# Substitutions in a minibinder against phosphoribosyl-AMP cyclohydrolase

The target, phosphoribosyl-AMP cyclohydrolase from Bacillus cereus: MKPNFSKGLIPAIVIEEGTKDVLMLAYMNEEAYKKTLETKRTWFYSRSRQSLWNKGETSGNVQYVQSLYLDCDQDSIVVNVKQVGPACHTGEKTCFYYQII

The starting binder, 86 residues long: SHHHELSPEELRRYREILREARRKFRRLERFIRKHLSREKLREARRQFRLFIEDAQNLKRNGGSAEHLRQQMEAFFEMMERNYKNQ

The target site spans a helix bearing E38 and T39, loops bearing K40, R41 and E57 through V62, and strands bearing W43, Y64, Q66 and K82. The binder faces it with helices 2 and 3. All structures and binding outcomes here are computed and would need testing by experiment.

Each round modifies the incumbent, the best design so far. Substitutions always refer to the binder.

## Round 1: Q71L and R81K

On helix 3, Q71 hydrogen-bonds to the backbone of target G60, while R81 pairs with target E17 and rests against Q66. With both substitutions, predicted association is on par with the starting design, which stays.

L71 lies against target V62, Y64 and V84, and K81 keeps the salt bridge. The added nonpolar contact may simply offset the lost hydrogen bond.

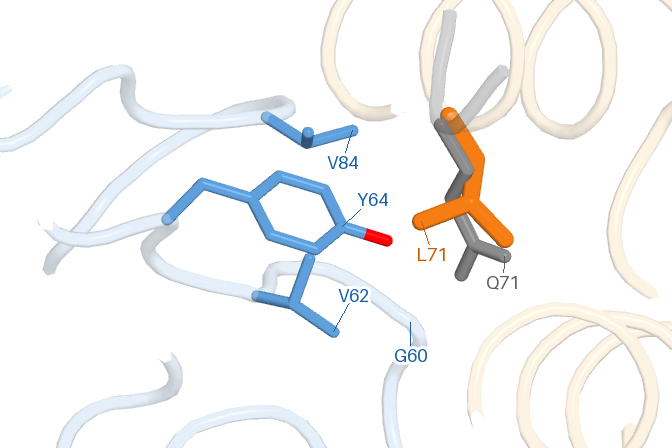
Q71L, with the old side chain gray, the new one orange, and target G60, V62, Y64 and V84 blue. The close-ups each come from a single predicted structure, whose polar contacts are dashed; the text goes by what most predictions agree on, which may be fewer bonds.

## Round 2: N61Y and A74F

Binder N61, on helix 2, hydrogen-bonds to the backbone of target T58; A74, on helix 3, touches target Y64 and K82. The edited binder is expected to bind about as strongly, so the incumbent stands.

Y61 reaches target S59 and H89, and F74 adds target V84. However, the binder shifts, and Q47 and L50 leave the target helix. Gains and losses apparently cancel.

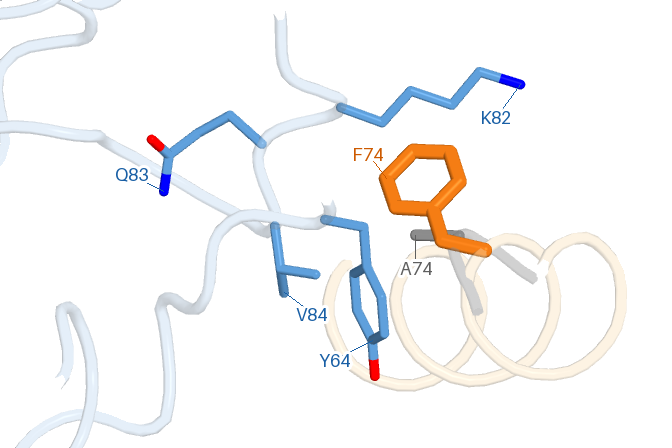
A74F beside target Y64, K82, Q83 and V84.

## Round 3: R46A and R81S

R46, on helix 2, only grazes target E38, while R81 forms its salt bridge with target E17. In the model, shortening both probably makes the binder less sticky, and neither change is kept.

A46 has no stable partner, S81 loses the salt bridge, and binder Q47 lets go of target E38 and T39. Any of these losses could contribute.

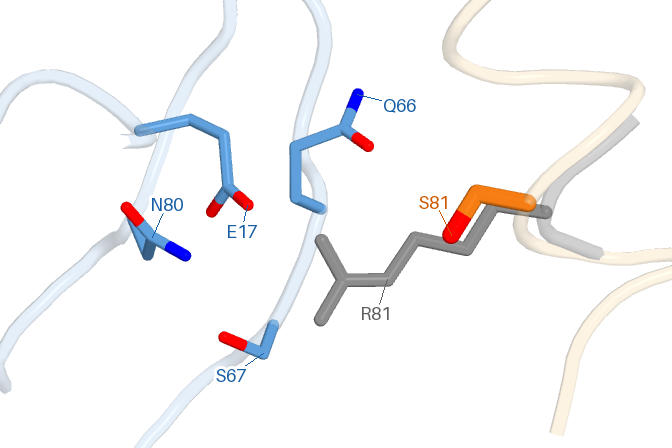
R81S beside target E17, Q66, S67 and N80.

## Round 4: E43L and L50M

On helix 2, E43 brushes target K40 and L50 sits against target T39. This pair is predicted to help binding, and the variant becomes the incumbent.

M50 spreads across target T39, R41 and W43, and binder R46 gains a salt bridge to target E38, which L43 hardly reaches. Flexible methionine plausibly fits this patch better than branched leucine, although the two substitutions cannot be credited separately.

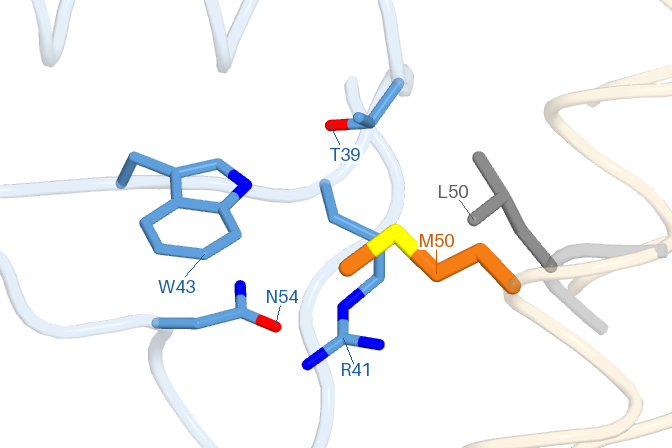
L50M beside target T39, R41, W43 and N54.

## Round 5: L43E and M50Q

L43 skims target E38, and M50 covers target T39, R41 and W43. With both replaced, the modelled binder underperforms the incumbent, so L43 and M50 stay.

E43 pairs with target K40, but Q50 makes only glancing contacts, and binder R46 and Q47 lose their bonds to target E38. Glutamine is close to methionine in size, which suggests that this patch prefers a nonpolar side chain.

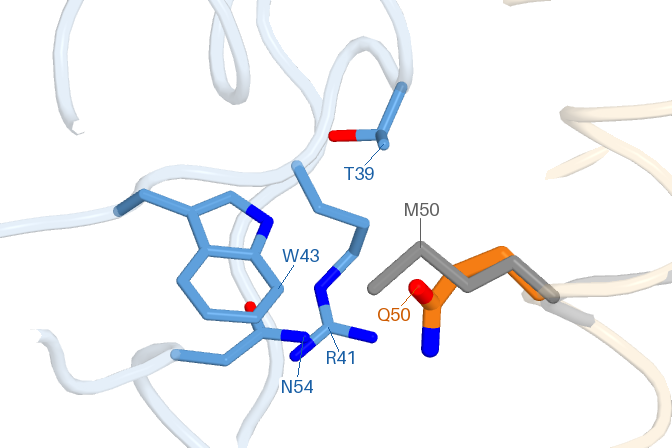
M50Q beside target T39, R41, W43 and N54.

## Round 6: H67S and Q71I

On helix 3, H67 and Q71 both hydrogen-bond to the backbone of target G60, and H67 also bonds to target N61. Computed association is disfavored relative to the incumbent, and the pair is dropped.

I71 meets target G60, V62 and Y64, but S67 holds nothing steadily. The new packing seemingly cannot repay the lost hydrogen bonds to the loop.

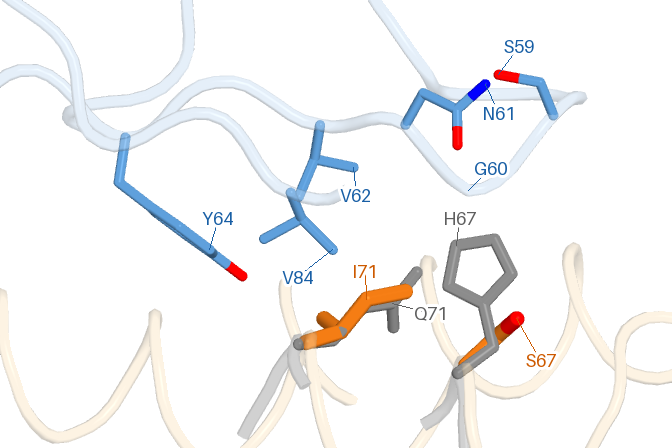
Q71I and H67S beside target G60, N61, V62 and Y64.

## Round 7: E77D and R81D

On helix 3, E77 forms a salt bridge with target K82, while R81 engages target E17 and Q66. With two aspartates, the binder is expected to bind about as strongly, and the incumbent remains.

D77 still touches target K82, while D81 takes over that salt bridge and keeps contact with target Q66. This exchange of partners may explain why a charge reversal is tolerated.

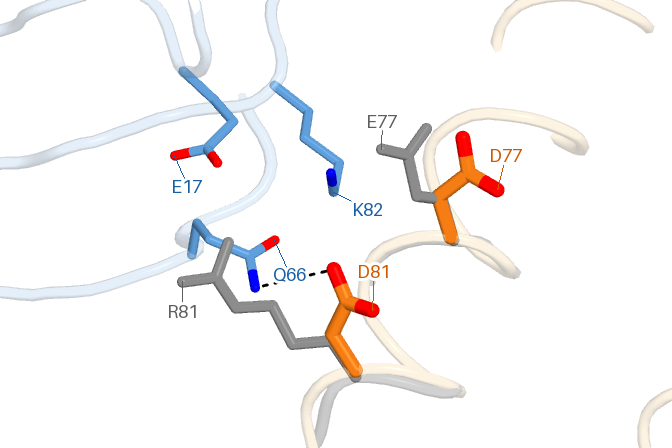
R81D and E77D beside target E17, Q66 and K82.

## Round 8: Q71M and R81S

Q71 bonds to the backbone of target G60, and R81 to target E17 and Q66. These substitutions make the binder slightly stickier in the prediction, and both carry forward.

M71 lies across target G60, V62 and Y64, whereas S81 scarcely reaches target Q66. Methionine packing is the likelier source of the gain. Yet leucine and isoleucine reach this patch without improving their variants, so side-chain shape or the accompanying substitution probably matters too.

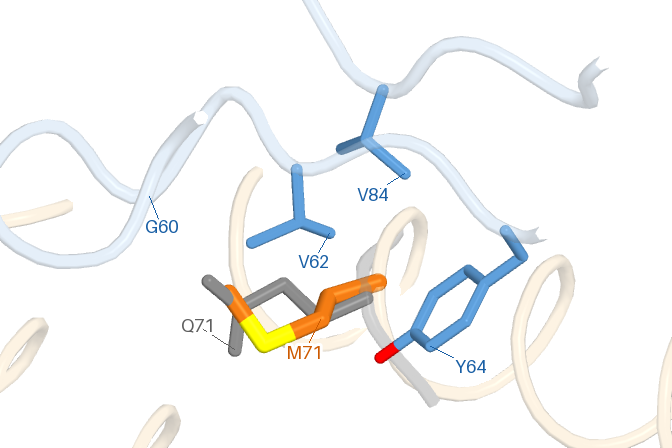
Q71M beside target G60, V62, Y64 and V84.

## Round 9: E9G, E73K and N82T

E9 on helix 1 and E73 on helix 3 have no lasting target contact, and N82 on helix 3 just brushes target K40. Together, the substitutions slightly help predicted binding and join the incumbent.

G9 and K73 remain unengaged, and T82 is as marginal as N82. The contacts do not explain the gain.

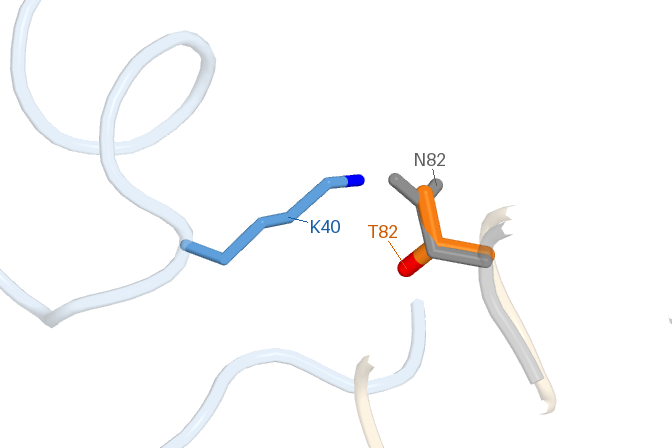
N82T beside target K40.

## Round 10: M71Y and E77D

M71 covers target G60, V62 and Y64, and E77 pairs with target K82. With these substitutions in place, the binder is predicted to fall far short of the incumbent, which is retained.

Y71 hydrogen-bonds to the backbone of target G60 but leaves Y64, and D77 keeps the salt bridge. Binder N61 and H67 each lose a hydrogen bond to the loop, and M50 loses target T39. Since E77D is tolerated alongside R81D in round 7, the bulky tyrosine is the likelier cause.

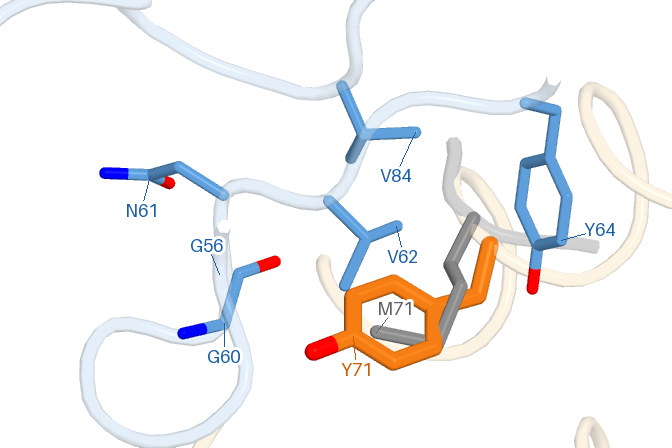
M71Y beside target G60, V62, Y64 and V84.

## Round 11: N61Q and H67I

Binder N61 holds the backbone of target T58, and H67 holds target G60 and N61. For this variant, modelled association is strongly disfavored, and the incumbent stays.

Q61 preserves the bond to target T58, but I67 merely grazes target V84. An isoleucine side chain cannot hydrogen-bond, so the result, like round 6, points toward the loss of histidine.

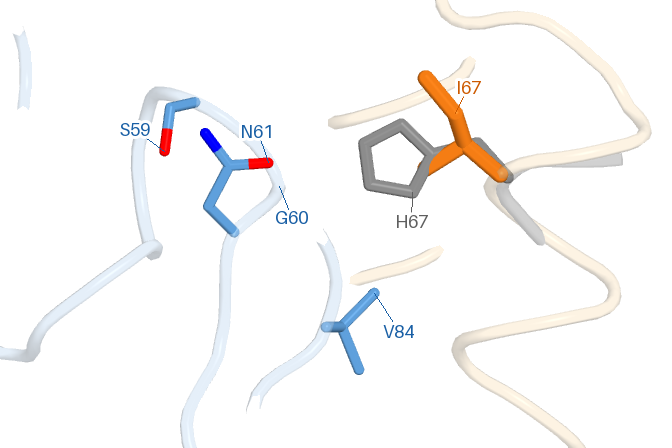
H67I beside target S59, G60, N61 and V84.

## Round 12: R46N, D54Q and E77L

Binder R46, D54 (also on helix 2) and E77 form salt bridges with target E38, R41 and K82, respectively. The neutralized variant is expected to bind less strongly and is set aside.

N46 and L77 keep only faint contact. Q54 hydrogen-bonds to target R41 and the backbone of G56 and E57, while binder M71 slips off target G60 and Y64. The new bonds apparently cannot replace the lost charge pairs and packing.

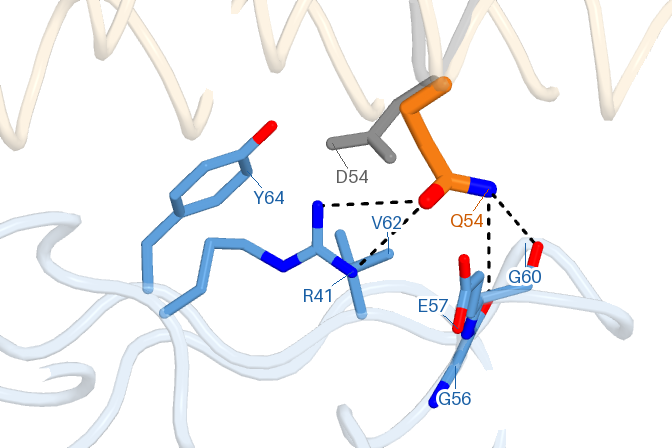
D54Q beside target R41, G56, E57 and V62.

## Round 13: A74F and M78K

On helix 3, A74 and M78 both rest against target Y64, and M78 also touches target K40. This pair greatly hinders predicted binding and is rejected.

The binder cannot be placed reliably, so its new contacts are unknown. A74F appears without net cost in round 2, which casts suspicion on K78, a positive charge replacing nonpolar packing near target K40. The combination could also be responsible.

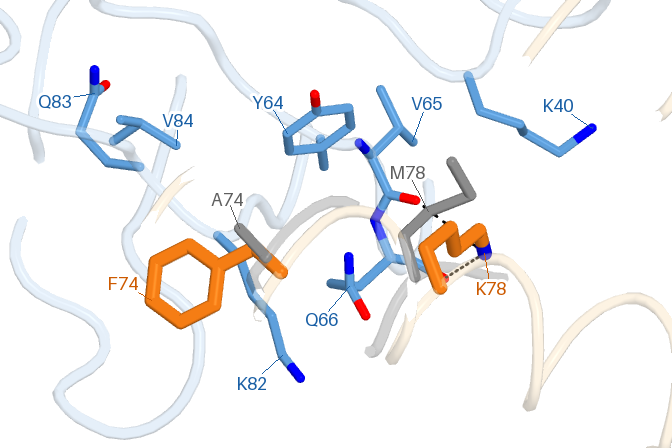
M78K and A74F beside target K40, Y64, Q66 and K82.

## Round 14: Q47S and F75W

Q47, on helix 2, hydrogen-bonds to the backbone of target E38 and touches T39; F75, on helix 3, contacts target Y64. With both replaced, the binder trails the incumbent in computed binding and is not kept.

W75 still meets target Y64, but S47 loses the hydrogen bond and only skims target T39. Serine is probably too short, though the larger ring at 75 may also cost something.

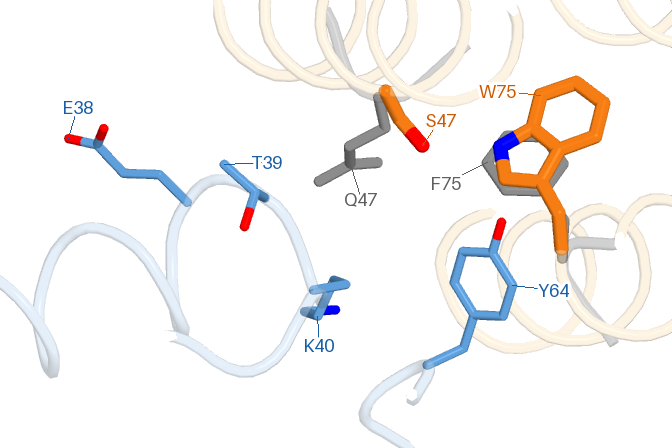
Q47S and F75W beside target E38, T39, K40 and Y64.

## The final design

The best design overall comes from round 9: SHHHELSPGELRRYREILREARRKFRRLERFIRKHLSREKLRLARRQFRMFIEDAQNLKRNGGSAEHLRQMMKAFFEMMESTYKNQ

It carries E9G, E43L, L50M, Q71M, E73K, R81S and N82T. Its interface is modelled with confidence, and it is predicted to bind far better than the start.

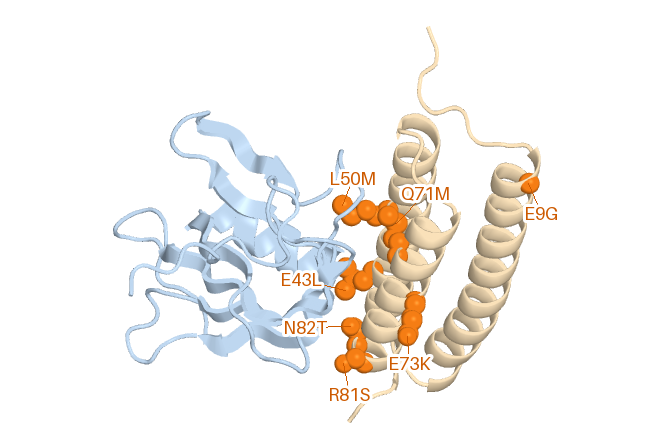
The final complex, with the target pale blue, the binder pale orange and the changed side chains as orange spheres.

## What this target wants from a binder

The predictions favor flexible nonpolar side chains at two patches: binder M50 against target T39, R41 and W43, and binder M71 against target G60, V62 and Y64. Binder A74, F75 and M78 complete the packing around that tyrosine.

They also favor hydrogen bonds to the target backbone from binder Q47, N61 and especially H67, along with complementary charges at binder positions 46, 54 and 77. Position 81 appears more permissive.

The changes to avoid are losing histidine at 67, placing tyrosine at 71, lysine at 78 or glutamine at 50, shortening 47, and removing the salt bridges together. Each preference is an inference from substitutions made in combination.